Researcher: The site includes a tyrosine on one of the target's helices, near its C-terminal strand. The target is sulfurtransferase complex subunit TusB from Candidatus Methylospira mobilis, and the binder is a nanobody, numbered sequentially along its chain.

Target sequence: MSTLHLLSQPQALEACLSRAEEGDVVLILGAGALVCRHPEKCATRINLQWRVMRDALEMHGITEARLPHSLQCIDYAAFVDLAAAASRCLSWF

Starting nanobody: QVQLVESGGGLVQAGDSLTLSCAASGRTSGINSMGWFRQHPGKEREFVASILRSDGTTYYADSVKGRFTISRDDVKNMVYLQMNSLKPEDTAVYYCAANVRFPGPGVDEYKWYWGQGTQVTVSS

Backbone model:
């Protein structure tokens, strides 16, 4: 498993993407969900796996159905399984 | 840095109860949460339950909600898993886990530390 990146603030997106590597997972949570209003900002030249917490979308009034198909919505149990399987976990804030 | 030792596993009958214990030692001050995972034969390790150090908030996998209870003793750095109404599907190796925070400038790193596991077998 590659690195799991936790994005909890929208302003940390660029720092996160500057350090992400092929096959890494970016999980959007908390205020990071505001990035989902501008999903074009998640475009990169490398292949990343994108996930977003359901409760973060709900908190910010973002409709799951409007998200790009590449951005998968998950719950807490899936998040913990991802974190435990990752070789390292970095939280960007 | 953190050592985890599980105990309490064994062979029981469906419907029985069992309590698992986990003792944490070493550099425990950085522990963010402690919990339990399990691994069924031939499967990936899966989350069971966790408890946050900061406020004692607990989380459970849907498959164990209402049957399992996680608790802690912060003075002894112990965590417990009370398993009630056990089913054959609960048969697995149970691992104690600790999630440890390593702070940094603008980014924190988190690592999981694992015990050796304890076998729980529930016969029908």
């Amino acid at each position: 498993m590659s690195t799991l990146h936790l994005l909890s603030q929208p302003q940390a997106l660029e720092a996160c993407l500057s350090r992400a590597e092929e096959g890494d997972v970016v999980l959007i949570l908390g205020a990071g969900a505001l990035v989902c209003r501008h999903p074009e900002k998640c475009a990169t030249r490398i292949n990343l796996q994108w996930r977003v917490m359901r409760d973060a979308l709900e908190m910010h009034g973002i409709t799951e159905a409007r998200l790009p198909h590449s951005l998968q919505c998950i719950d807490y149990a899936a998040f913990v399984d991802l974190a435990a399987a990752a070789s390292r976990c970095l939280s960007w804030f | 840095q953190v050592q985890l030792v599980e105990s309490g596993g064994g062979l029981v009958q469906a419907g029985d109860s069992l309590t698992l214990s986990c003792a944490a030692s070493g550099r425990t001050s950085g522990i963010n949460s402690m919990g339990w995972f399990r691994q069924h034969p031939g499967k990936e390790r899966e989350f069971v339950a966790s408890i946050l150090r900061s406020d004692g908030t607990t989380y459970y996998a849907d498959s164990v909600k209402g049957r399992f209870t996680i608790s802690r003793d912060d003075v002894k750095n112990m965590v417990y898993l009370q398993m009630n109404s056990l089913k054959p599907e609960d048969t697995a190796v149970y691992y104690c886990a600790a999630n440890v925070r390593f702070p940094g400038p603008g980014v924190d790193e988190y690592k999981w530390y694992w015990g050796q596991g304890t076998q729980v077998t529930v016969s029908s």

How do they meet?

Modeller: Every structure and outcome here is computed, with no affinity measured. That tyrosine is Y76, touched by the binder's F47, S50 and Y59. Binder F37, F47, W112 and W114 cover the helical patch around target V80 and A84. CDR3 runs along the target's C-terminal strand, with backbone hydrogen bonds from binder G106, D108 and Y110 to target F93, S91 and C89, respectively.

Researcher: I only have budget for variants predicted to improve binding. Does D108P+Y110G qualify?

Modeller: It doesn't; predicted binding falls sharply. Both binder residues paired with the target strand, and now no reliable pose emerges. Proline lacks a backbone NH and glycine offers no side chain to pack, so either could be responsible.

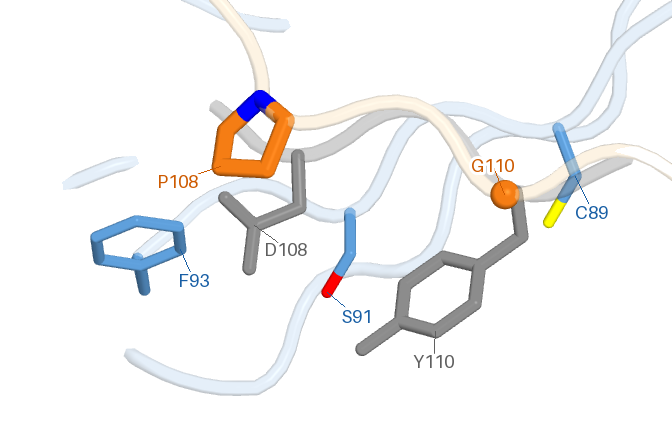
D108P+Y110G laid onto the earlier pose near target C89, S91 and F93, with old side chains gray, new ones orange and target residues blue. Dashes in these pictures mark polar contacts in a single prediction; the text follows the consensus of the predictions, so the two can differ.

Researcher: Suppose someone swaps in Y59R+G106N. Would that be an upgrade?

Modeller: No, a predicted downgrade. Y59 in CDR2 lay against target Y76, and G106 bonded to the backbone of target F93. The variant's placement is uncertain, so I can't separate losing an aromatic ring from losing glycine's flexibility.

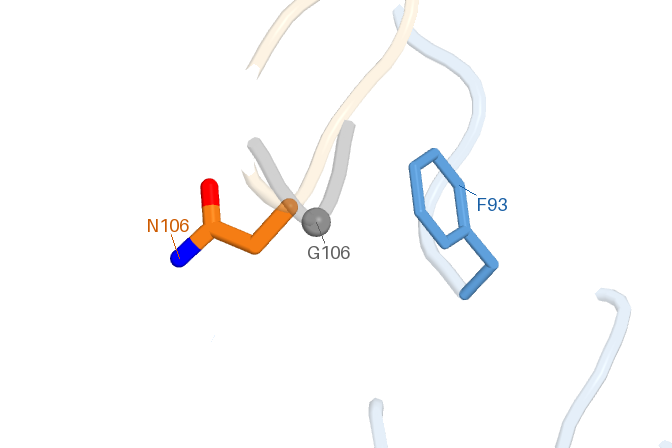
G106N beside target F93.

Researcher: Evaluate the effect of V107Q on affinity.

Modeller: Predicted affinity decreases. Glutamine still touches target L90 and W92, as valine did, but a polar amide probably suits those hydrophobic neighbours less well.

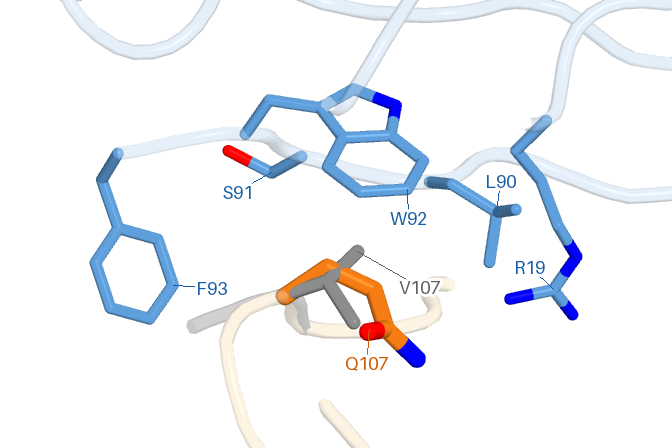
V107Q with target R19, L90, S91, W92 and F93.

Researcher: Judge the S50H variant: does binding drop?

Modeller: No, it is predicted to climb. Histidine keeps serine's hydrogen bond from CDR2 to target Y76, and elsewhere binder E109 gains a salt bridge to target R88. How those are linked is unclear. S50H is carried forward.

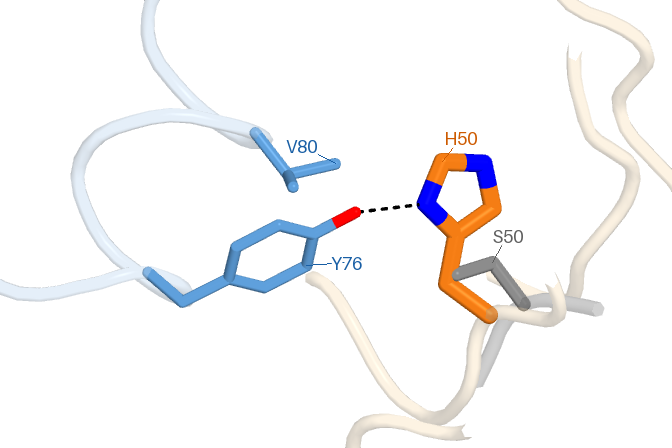
S50H near target Y76 and V80.

Researcher: Does D108Y bind less well than the best design so far?

Modeller: Yes, less well in the prediction. Tyrosine keeps aspartate's backbone bond to target S91 and its packing against F93, so the contacts don't explain the loss.

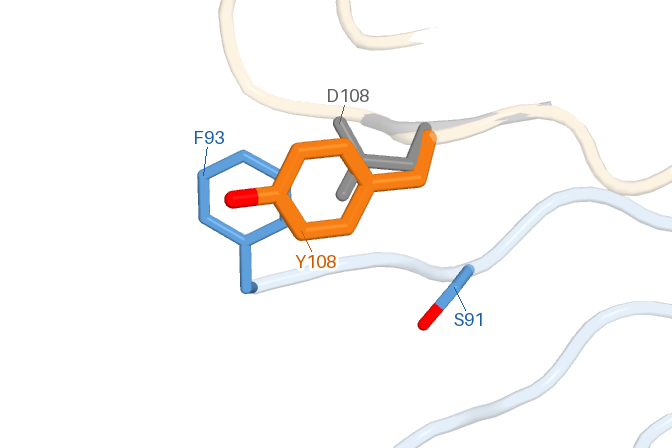
D108Y beside target S91 and F93.

Researcher: Does D108I+K111H earn a place in my budget?

Modeller: It doesn't; predicted binding goes down. Isoleucine keeps aspartate's contacts, and H111 grazes target S87 and R88, where lysine had no lasting contact. The binder loses both the G106 backbone bond and the E109 salt bridge.

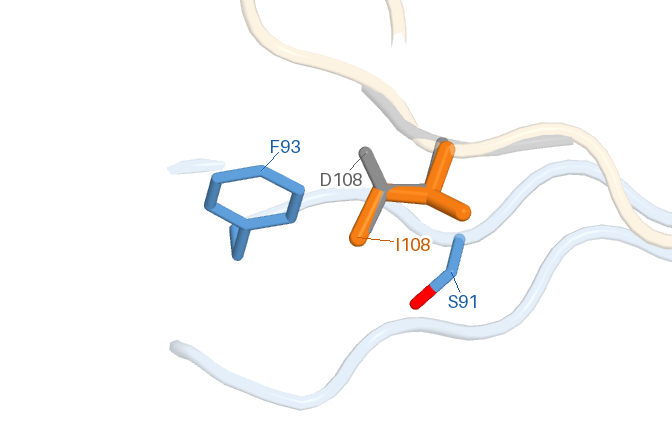
D108I from the paired variant, with target S91 and F93.

Researcher: Would D108I alone be an upgrade?

Modeller: No, the prediction is more of a wash. The contacts with target S91 and F93 remain, and the G106 bond goes again, but the salt bridge survives. That suggests K111H caused the pair's decline.

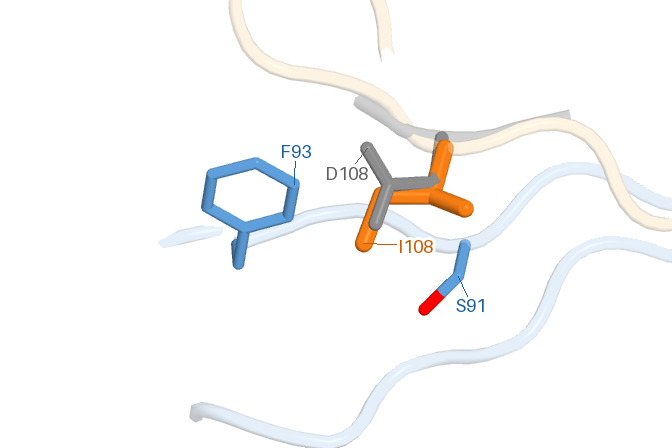
D108I alone, with target S91 and F93.

Researcher: What is the effect of G106F+V107D on affinity?

Modeller: Predicted affinity decreases steeply. G106 bonded to target F93 and V107 lay against L90 and W92; now the binder has no dependable placement. A charge beside those hydrophobic residues is plausibly costly, though bulk replacing glycine may also hurt.

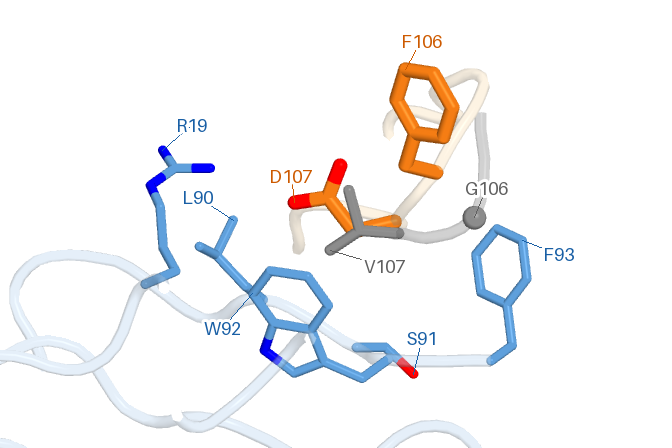
G106F+V107D with target R19, L90, S91, W92 and F93.

Researcher: Judge N99F+W112V: does binding drop?

Modeller: No, modelled binding climbs. In CDR3, N99 had no consistent contact, whereas F99 covers target V80, A83 and A84. W112 covered those residues and hydrogen-bonded to the A83 backbone; V112 touches only A84. The phenyl ring seems to take over that hydrophobic patch, though neither change is tested alone. Binder H50 also gains packing against Y76, while the G106 bond disappears. Both changes are kept.

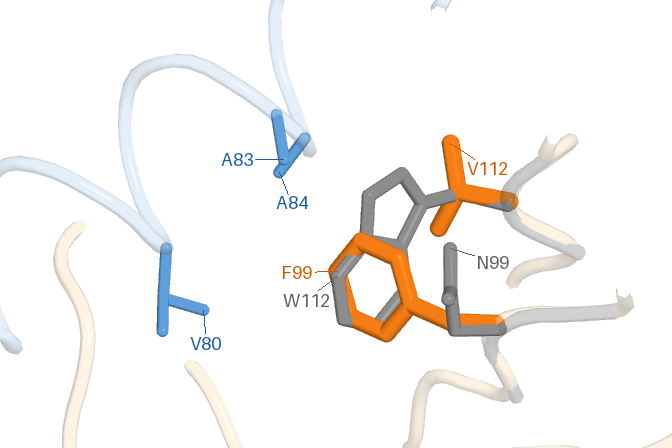
N99F+W112V against target V80, A83 and A84.

Researcher: Does N32H+V112F bind less well than that?

Modeller: No, it is expected to bind better. F112 reaches target A83 as well as A84, while binder F99 gives up V80 and A84. Position 32 in CDR1 makes no sustained contact before or after. A ring lying over small alanines is a plausible explanation, but N32H could contribute indirectly. This becomes the best design so far.

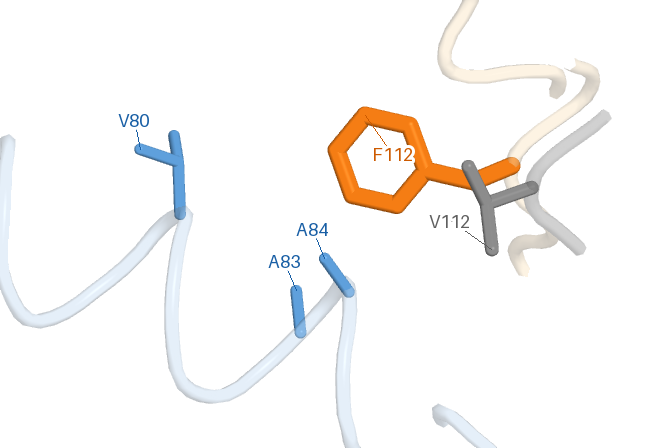
V112F near target V80, A83 and A84.

Researcher: Does H50S+D108H qualify for the budget?

Modeller: It doesn't; predicted binding is flat. Serine keeps the hydrogen bond to target Y76 but loses histidine's packing, and H108 retains aspartate's contacts. Either H50 matters less in this setting or the changes offset each other.

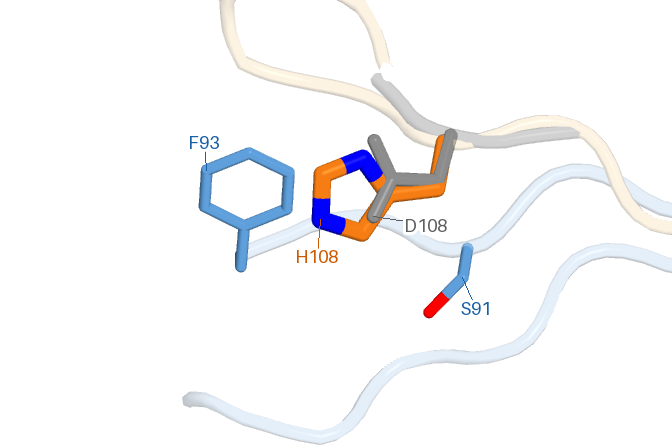
D108H beside target S91 and F93.

Researcher: Suppose we swap in E109W. An upgrade?

Modeller: No, a computed downgrade. Tryptophan still touches target L90 but cannot form the salt bridge to R88, and binder Y110 stops packing against C89. The large ring may disturb the fit along the strand.

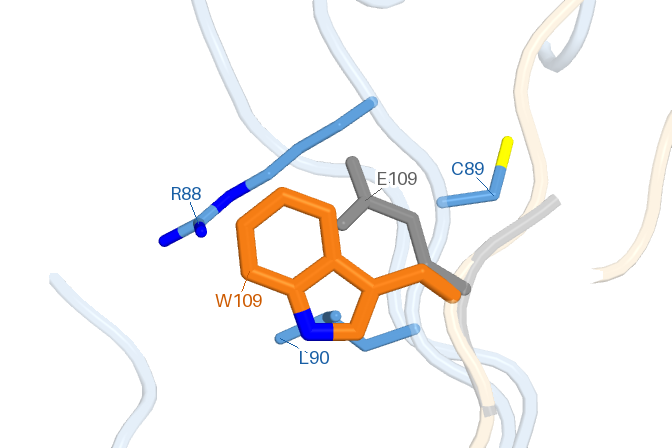
E109W with target R88, C89 and L90.

Researcher: Evaluate the effect of Y110W.

Modeller: No discernible effect on predicted affinity. Tryptophan preserves the backbone bond to target C89 and the packing against C89 and S91. It adds a hydrogen bond to S91 without evident benefit, so Y110 stays.

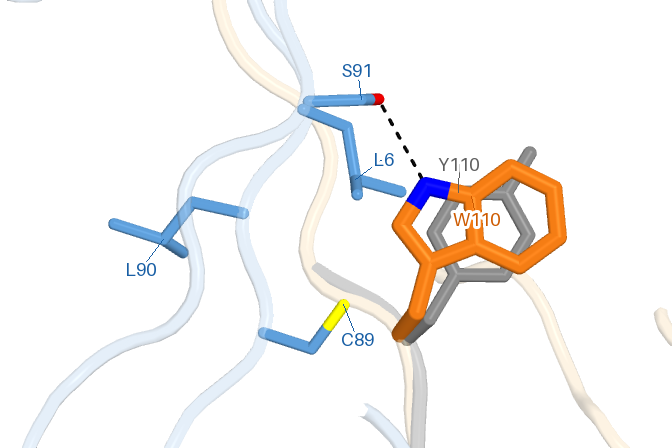
Y110W with target L6, C89, L90 and S91.

Researcher: Judge L52F+D108N: does binding drop?

Modeller: Yes, it drops in the prediction. In CDR2, F52 presses against target Y76, which leucine only brushed, and N108 keeps aspartate's contacts. The G106 bond returns, but H50's packing and the E109 salt bridge go. The new ring may compete with H50, although D108N could also be responsible.

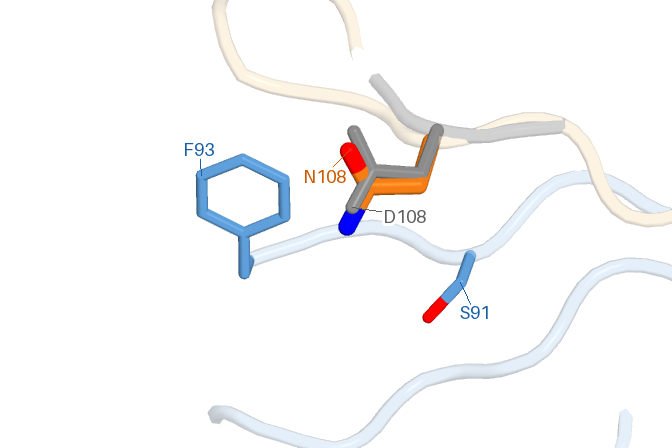
D108N beside target S91 and F93.

Researcher: Does E109L+Y110M bind less well than the best design so far?

Modeller: No, about as well, by prediction. Leucine gives up the salt bridge and only skims target R88, C89 and L90, while methionine keeps tyrosine's backbone bond and packing. The bridge thus looks dispensable, at least alongside M110. Neither change is kept.

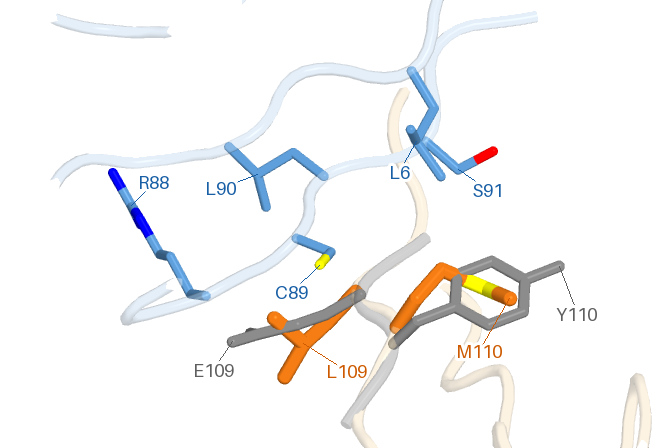
E109L+Y110M with target L6, R88, C89, L90 and S91.

Researcher: Is Y59N worth my budget?

Modeller: It isn't; predicted binding goes down. Asparagine still touches target Y76 and adds a hydrogen bond, but binder F47 loses its packing there and the E109 salt bridge breaks. The tyrosine ring probably supports this aromatic cluster better than a small amide can.

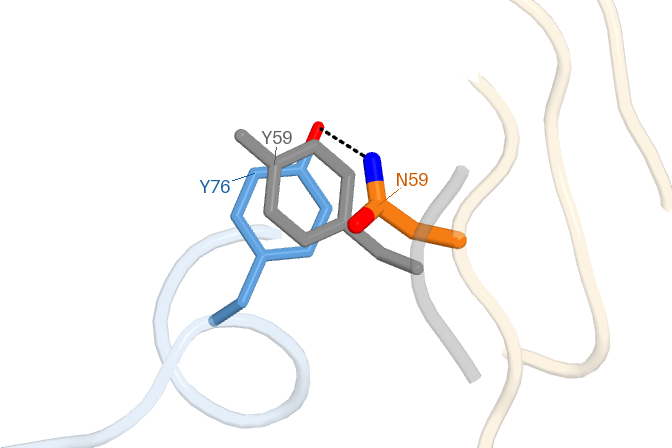
Y59N beside target Y76.

Researcher: And would Y59E+D108F be an upgrade?

Modeller: No, a large predicted downgrade. E59 still touches target Y76 and F108 keeps aspartate's contacts, but the E109 salt bridge and Y110's packing against C89 vanish. Both a polar replacement at 59 and a large ring at 108 fared worse singly, so each may contribute.

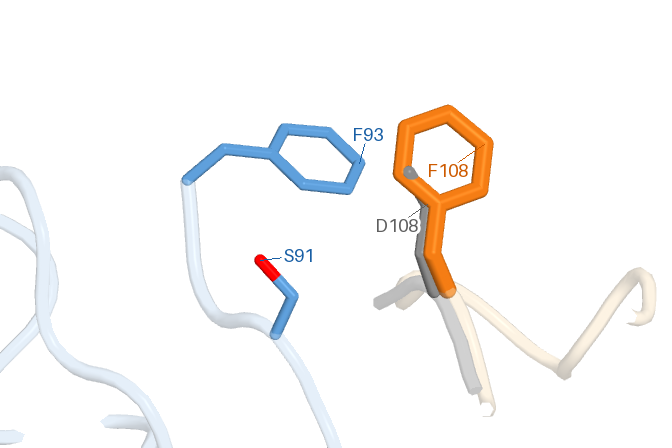
D108F beside target S91 and F93.

Researcher: Which design comes out best overall?

Modeller: The one carrying N32H+S50H+N99F+W112F, predicted to bind far better than the start, with a confidently modelled interface.

Final sequence: QVQLVESGGGLVQAGDSLTLSCAASGRTSGIHSMGWFRQHPGKEREFVAHILRSDGTTYYADSVKGRFTISRDDVKNMVYLQMNSLKPEDTAVYYCAAFVRFPGPGVDEYKFYWGQGTQVTVSS

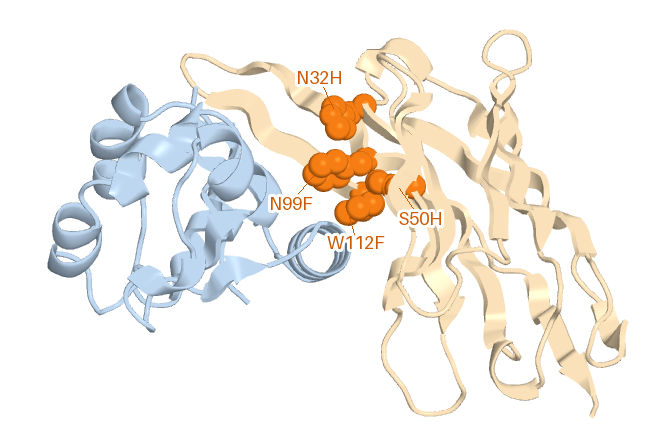
The whole final complex, with the target pale blue, the binder pale orange and side chains that differ from the start as orange spheres.

Researcher: So what does this target want from a binder?

Modeller: The predictions favor hydrophobic cover for target V80, A83 and A84, supplied by binder F37, F47, F99, F112 and W114. Around target Y76, they favor the rings of F47 and Y59 plus a hydrogen-bonding residue at 50, where histidine beat serine when tested alone.

Along the target strand, they favor backbone pairing from binder 108 and 110, with hydrophobic valine at 107 against target L90 and W92. Position 110 accommodates tyrosine, tryptophan or, in a paired variant, methionine. Aspartate or isoleucine serves at 108, and glutamate at 109 complements target R88 without appearing essential.

They disfavor polar residues at binder 107, small polar or charged replacements for Y59, tyrosine at 108, tryptophan at 109, and putting proline and glycine together into the pairing positions. An extra hydrogen bond alone is no assurance of better predicted binding.